Q: The target is a winged helix-turn-helix domain-containing protein from Planctomycetota.

Target sequence: MAAGTETTETTTTLLQQIGEAAGNVWQVLQDEGPTSLSKLVKQVDFPRDVVVAAMGWLAREDKLQVDETSRGRLISLREEQF

Starting antibody Fv, with heavy (H:) and light (L:) chains each numbered sequentially: VH: EVQLQESGPSLVKPSQTLSLTCSVTGDSITDLSFSWIRKFPGNKLEYMGYINPGGRARYHPSLKSRISITRDTSKNQHYLQLSSVTTEDTATYYCANYSGTYWGEGTLVTVSA VL: DIVLTQSPATLSVTPGDSVSLSCRASQSVGNNLHWYQQKSHESPRLLIKYANQLLSGIPSRFSGSGSGTDFTLSINSVETEDFGMYFCQQKNKFPYTFGGGTKLEIK

A model of the two together, with the target as the first chain:
Amino acid sequence: MAAGTETTETTTTLLQQIGEAAGNVWQVLQDEGPTSLSKLVKQVDFPRDVVVAAMGWLAREDKLQVDETSRGRLISLREEQF
Amino acid sequence: EVQLQESGPSLVKPSQTLSLTCSVTGDSITDLSFSWIRKFPGNKLEYMGYINPGGRARYHPSLKSRISITRDTSKNQHYLQLSSVTTEDTATYYCANYSGTYWGEGTLVTVSA
Amino acid sequence: DIVLTQSPATLSVTPGDSVSLSCRASQSVGNNLHWYQQKSHESPRLLIKYANQLLSGIPSRFSGSGSGTDFTLSINSVETEDFGMYFCQQKNKFPYTFGGGTKLEIK
Repeated sequence: MAAGTETTETTTTLLQQIGEAAGNVWQVLQDEGPTSLSKLVKQVDFPRDVVVAAMGWLAREDKLQVDETSRGRLISLREEQF
Repeated sequence: EVQLQESGPSLVKPSQTLSLTCSVTGDSITDLSFSWIRKFPGNKLEYMGYINPGGRARYHPSLKSRISITRDTSKNQHYLQLSSVTTEDTATYYCANYSGTYWGEGTLVTVSA
Repeated sequence: DIVLTQSPATLSVTPGDSVSLSCRASQSVGNNLHWYQQKSHESPRLLIKYANQLLSGIPSRFSGSGSGTDFTLSINSVETEDFGMYFCQQKNKFPYTFGGGTKLEIK
């Protein structure tokens, strides 16, 4: 059924979407610093499951720090060690 | 739209503690990070520190023994305390979001006997 | 701390002139260099983030360039509302620091 109405978003593979979302997640964290997971999901223009997968991509690259708090997850970029 | 407003006394005596409030509307202080910056006479800006959504703060090393940034999430406010002030702490104090896209109007604090 | 040196300290121009403001870092900040404008009695206004990314609502006559240690803010055809102070800021290494500013004033 996707034919005829699909012009951009639906022709992009899930892996391409995850890669693009990872760049956007990284940019938001650069801009905003430490950010709640709920706010991060709202700011990145992809579905939540894609955003969470993109976080996995960045985590595999050792770029994220995630802190568990009583209010949820706090996401930040990992700083270089000295 | 995020809005920030500083409030507190405009005059503080040496050796006292400077206490300021930043009131935030349009976003939650439990979602994003917020900063305190001050501008000295002569146009020198200093980044004092920031508080993250979890309530932990990071401080300029030169201020670390005297500064505290705290919050009250029920009021959506964060607070700056700077102890043992001297005339060298006279400045306009700003709160801002971490990205620097929204700033309060700033409040001049004069430290004078 | 990373020191940012801005030059010139004062730049006197006529509206319509094009200008460049310099910011030099004491060590590399990559692209993590940002430009603010501050007019009298106003709060700082972010113009450019990450050396060359113009913020929404900022006129296209503003542009930024550079990386590492040498950065330039350019204003093509200065308008009367552009006069004021300009500051660079690095956010590559905490503590984040500002330059000493350049005053753009009418000749």

A: The structures and binding effects here are computed estimates, and only experiments could confirm them.

Q: What happens with H:Leu32 to Val plus H:Gly54 to Ala?

A: The mutant is predicted to be very damaging. In the baseline, H:Leu32 in CDR-H1 rests against target Glu32 and Lys39, while H:Gly54 in CDR-H2 grazes target Leu74. Valine may fall short, or alanine may crowd its loop, but the mutant has no reliable pose to check.

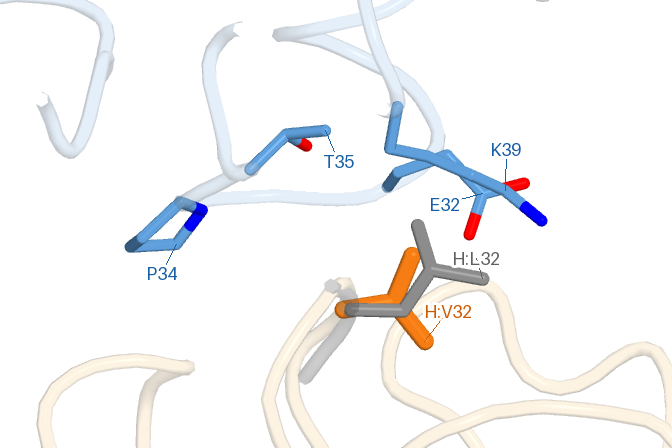
H:Leu32 to Val near target Glu32 and Lys39, with the old side chain gray, the new one orange and target residues blue. Dashes in these pictures mark polar contacts in a single prediction; some don't hold up in repeat predictions, and the text doesn't count them.

Q: And H:Asn52 to Leu with L:Lys93 to Gly?

A: The predicted effect is strongly negative. H:Asn52 in CDR-H2 lies against target Pro34 and Leu74, and L:Lys93 in CDR-L3 against target Phe82. Leucine looks suited to those nonpolar neighbors, yet the mutant's placement is uncertain, and either swap could be responsible.

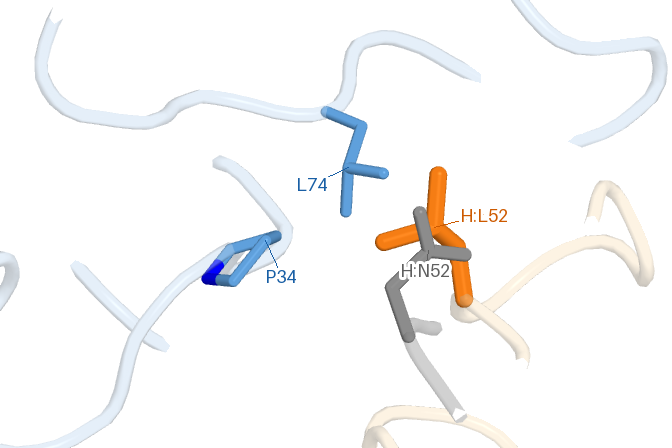
H:Asn52 to Leu beside target Pro34 and Leu74.

Q: How about H:Ser33 to Gly and H:Pro53 to Thr?

A: That is a large predicted loss, with no dependable pose. H:Ser33 hydrogen-bonds to the backbone of target Pro34, which glycine has no hydroxyl to do. H:Pro53 nestles against target Pro34, Thr35 and Leu74, and its ring may also brace CDR-H2.

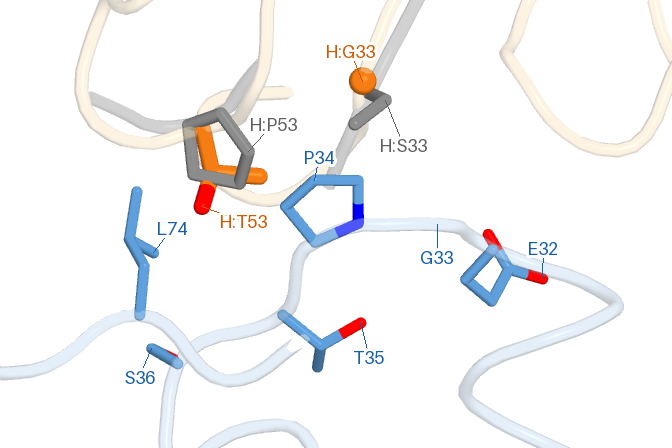
H:Ser33 to Gly and H:Pro53 to Thr around target Pro34, Thr35 and Leu74.

Q: What does H:Asp31 to Glu do alongside H:Ser99 to Gly?

A: The pair is predicted to be harmful. H:Asp31 hydrogen-bonds to target Ser36 through both backbone and side chain, and leans on target Lys39. Glutamate keeps the backbone bond, but its side chain bonds to target Ser38 instead, perhaps a poorer fit. H:99 in CDR-H3 only brushes target Asp31 and Glu32 with either residue.

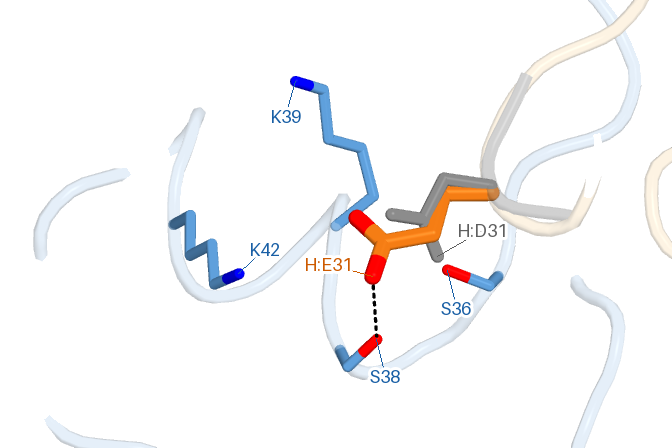
H:Asp31 to Glu with target Ser36, Ser38 and Lys39.

Q: What about H:Asn52 to Tyr with H:Tyr98 to Arg?

A: These are predicted to be highly damaging. H:Tyr98 in CDR-H3 covers target Asp31, Glu32 and Gly33. Arginine complements those acids but lacks the aromatic ring, and tyrosine may overfill H:52. The pose is too uncertain to tell.

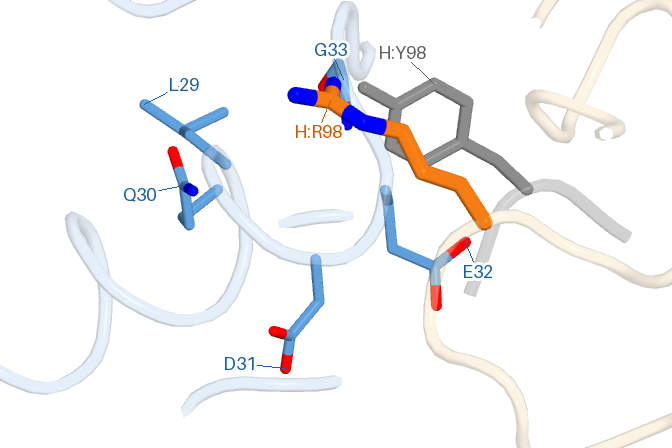
H:Tyr98 to Arg near target Asp31, Glu32 and Gly33.

Q: And H:Ser33 to Leu combined with H:Asn52 to His?

A: A heavy loss is predicted, and the docking is unresolved. Both original residues meet target Pro34. Leucine cannot supply serine's hydrogen bond, and both replacements add bulk where room may be scarce.

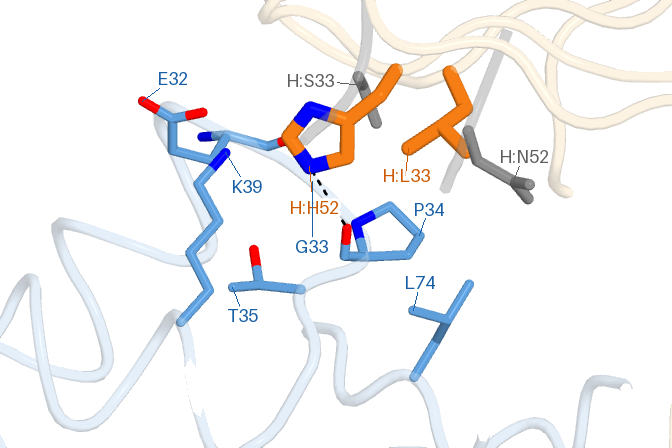
H:Ser33 to Leu and H:Asn52 to His near target Pro34 and Leu74.

Q: What if H:Asp31 to Glu comes with H:Ser99 to Thr?

A: The predicted effect is sharply negative. Glutamate at H:31 retains a pose with glycine at H:99, but no trustworthy one with threonine. In this background, a branched side chain may crowd CDR-H3 near target Asp31 and Glu32.

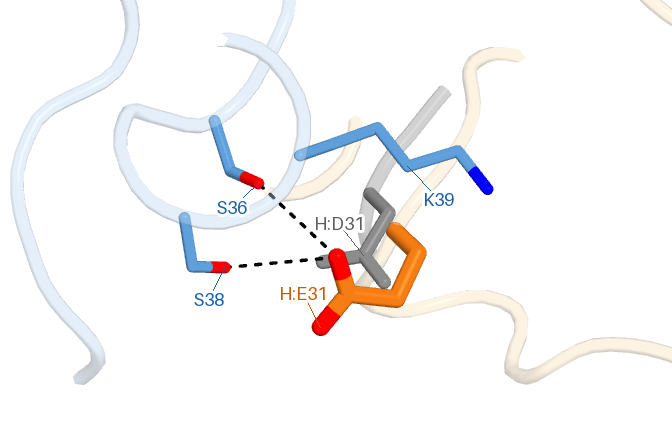
H:Asp31 to Glu beside target Ser36, Ser38 and Lys39.

Q: How does H:Asp31 to Ile fare with H:Ser99 to Asn?

A: It is predicted to be very harmful. Isoleucine has no polar group for target Ser36 and no charge to complement target Lys39, while asparagine enlarges H:99. Without a credible pose, both explanations remain guesses.

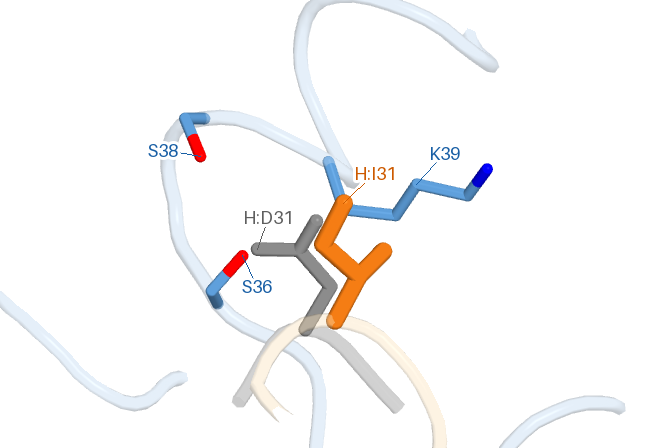
H:Asp31 to Ile, overlaid on the baseline pose, near target Ser36 and Lys39.

Q: What comes of H:Asn52 to Asp and L:Asn32 to Tyr?

A: The mutant is predicted to be strongly advantageous and becomes the baseline. Aspartate, similar in shape to asparagine, stays against target Pro34 and Leu74. In CDR-L1, tyrosine presses on target Gln30, which asparagine scarcely reaches. H:Arg56 now lies against target Asp67, and L:Tyr50 settles against target Asp31 while losing its hydrogen bond to the target Gln30 backbone. A snugger fit may explain the gain, but neither swap can be credited alone.

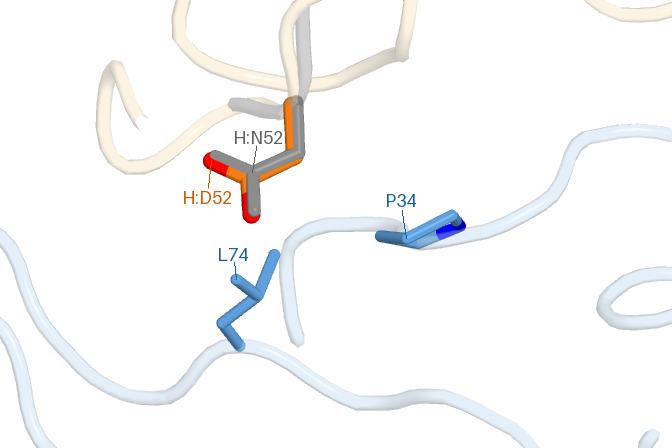
H:Asn52 to Asp against target Pro34 and Leu74.

Q: From there, what about H:Thr30 to Ile and H:Ser33 to Asp?

A: They bring a large predicted loss and no convincing pose. H:Thr30 in CDR-H1 touches target Arg71, and isoleucine removes its polarity. Aspartate, normally unable to donate a hydrogen bond, probably cannot replace serine at the target Pro34 backbone.

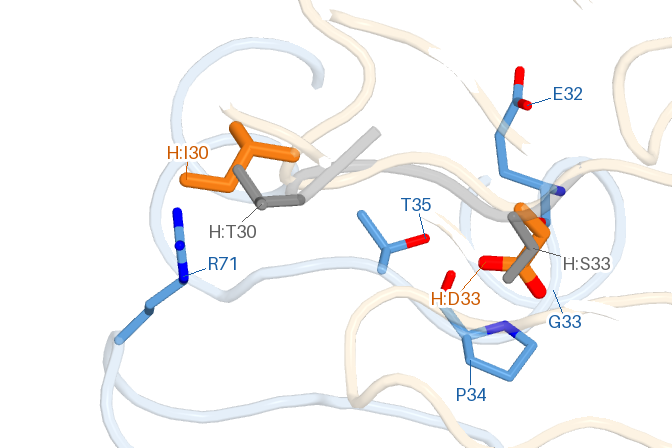
H:Thr30 to Ile and H:Ser33 to Asp, overlaid on the baseline pose, near target Arg71 and Pro34.

Q: And H:Pro53 to Asn with H:Gly54 to Tyr?

A: This is predicted to be severely damaging, with the binding arrangement unclear. The proline ring against target Pro34, Thr35 and Leu74 is gone. Tyrosine may not fit where glycine skims target Thr69 and Leu74.

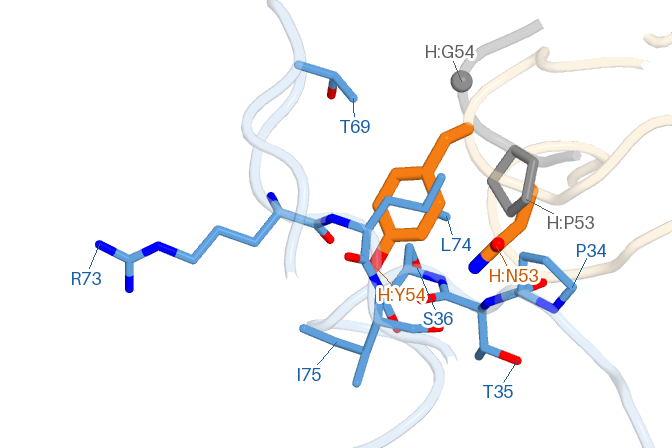
H:Pro53 to Asn and H:Gly54 to Tyr, overlaid on the baseline pose, near target Pro34, Thr69 and Leu74.

Q: What do H:Asp52 to Thr and H:Arg56 to Asn do?

A: Their predicted effect is negative. Threonine keeps contact with target Pro34 but loses target Leu74. At H:56 in CDR-H2, arginine's salt bridge to target Asp67 disappears, and asparagine finds no lasting partner. Either loss could matter.

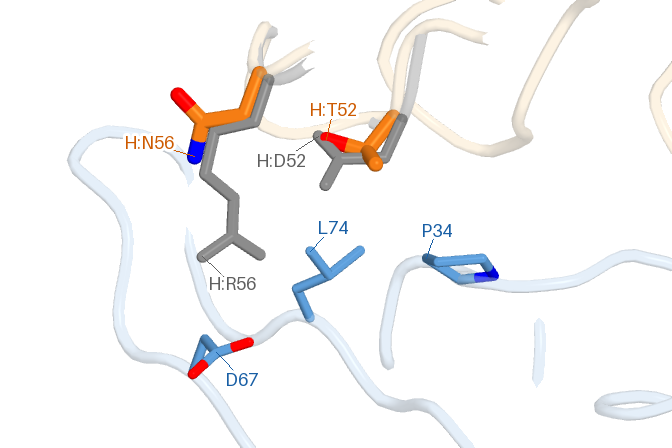
H:Asp52 to Thr and H:Arg56 to Asn with target Pro34, Asp67 and Leu74.

Q: How about H:Arg56 to Lys with L:Tyr32 to Pro?

A: The pair is predicted to be helpful, and both swaps join the baseline. Lysine makes no stable target contact, and proline only grazes target Gln30, where tyrosine sat closely. The contacts do not explain the gain, but they suggest that neither the bridge to target Asp67 nor that tyrosine is essential.

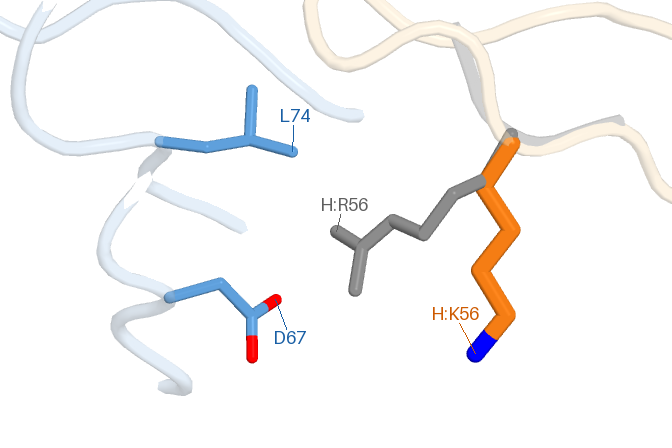
H:Arg56 to Lys near target Asp67 and Leu74.

Q: What happens with H:Asp31 to Leu and L:Lys93 to Trp?

A: A steep loss is predicted. Tryptophan reaches target Phe82, which L:Lys93 no longer steadily touches, but leucine forfeits the hydrogen bonds to target Ser36. H:Ser33 loses its bond to target Pro34, H:Leu32 leaves target Glu32, and H:Asp52 approaches the like-charged target Asp67. The heavy chain seems to slip, despite a new bond from L:Tyr50 to target Gln27.

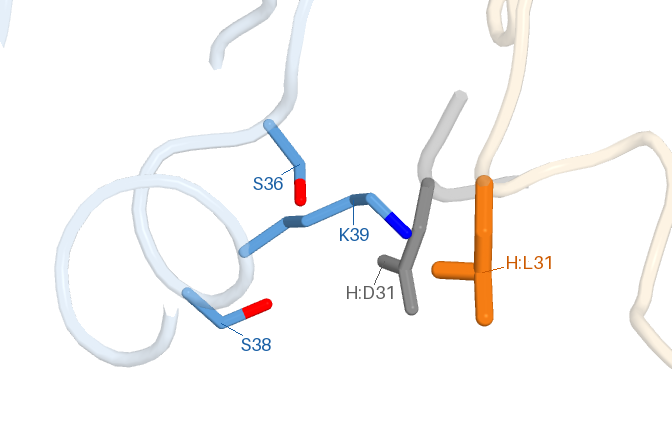
H:Asp31 to Leu near target Ser36 and Lys39.

Q: And H:Thr30 to Tyr plus H:Ser99 to Arg?

A: The mutant is predicted to be very harmful. Tyrosine still contacts target Arg71, and arginine gains salt bridges to target Asp31 and Glu32. However, H:Asp31 trades its bonds to target Ser36 for a backbone bond to target Lys39, and H:Asp27 loses its salt bridge to that lysine. The added bulk may displace CDR-H1.

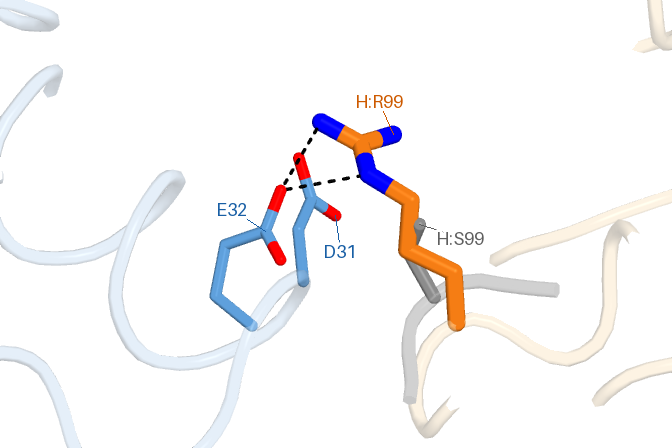
H:Ser99 to Arg beside target Asp31 and Glu32.

Q: What about H:Thr30 to Asp with H:Thr101 to Ile?

A: The predicted effect is strongly negative. Aspartate forms a salt bridge with target Arg71, and H:101 in CDR-H3 has no consistent target contact either way. Meanwhile, H:Asp31 loses its backbone bond to target Ser36, H:Leu32 leaves target Glu32, and H:Pro53 leaves target Thr35. The new charge pair apparently cannot make up for that.

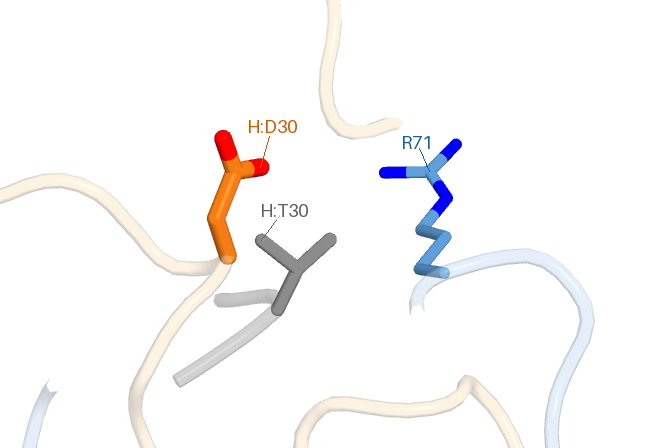
H:Thr30 to Asp next to target Arg71.

Q: Which design is best overall?

A: The one carrying H:Asn52 to Asp, H:Arg56 to Lys and L:Asn32 to Pro. It is a large predicted gain over the start, with a confidently modelled interface.

Its sequence is: VH: EVQLQESGPSLVKPSQTLSLTCSVTGDSITDLSFSWIRKFPGNKLEYMGYIDPGGKARYHPSLKSRISITRDTSKNQHYLQLSSVTTEDTATYYCANYSGTYWGEGTLVTVSA VL: DIVLTQSPATLSVTPGDSVSLSCRASQSVGNPLHWYQQKSHESPRLLIKYANQLLSGIPSRFSGSGSGTDFTLSINSVETEDFGMYFCQQKNKFPYTFGGGTKLEIK

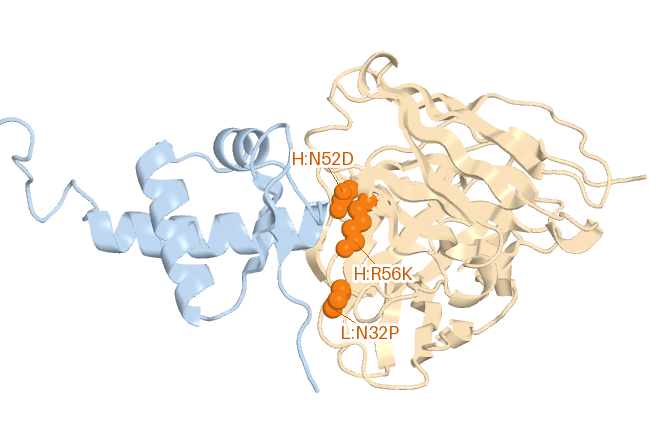
The final complex, with the target pale blue, the binder pale orange and side chains that differ from the start as orange spheres.

Q: What does this target want from a binder?

A: The predictions favor a close fit around the target loop from Gly33 to Ser36, though paired swaps leave individual contributions uncertain. That means a short acid at H:31 for target Ser36, a small hydrogen-bond donor at H:33, and compact H:Asp52, H:Pro53 and H:Gly54 near target Pro34 and Leu74. H:Leu32, H:Tyr50 and H:Tyr98 supply nonpolar and aromatic surface, and H:Thr30 meets target Arg71.

Around that core, the favored design pairs H:Asp27 with target Lys39, H:Arg58 with target Glu79, and L:Lys49 with target Asp31, which L:Tyr50 also hydrogen-bonds. H:56 and L:32 appear not to need close target contact.

The predictions argue against nonpolar side chains at H:31, extra bulk at H:33, H:52, H:54 or H:99, and new salt bridges that come at the expense of the hydrogen bonds to target Ser36.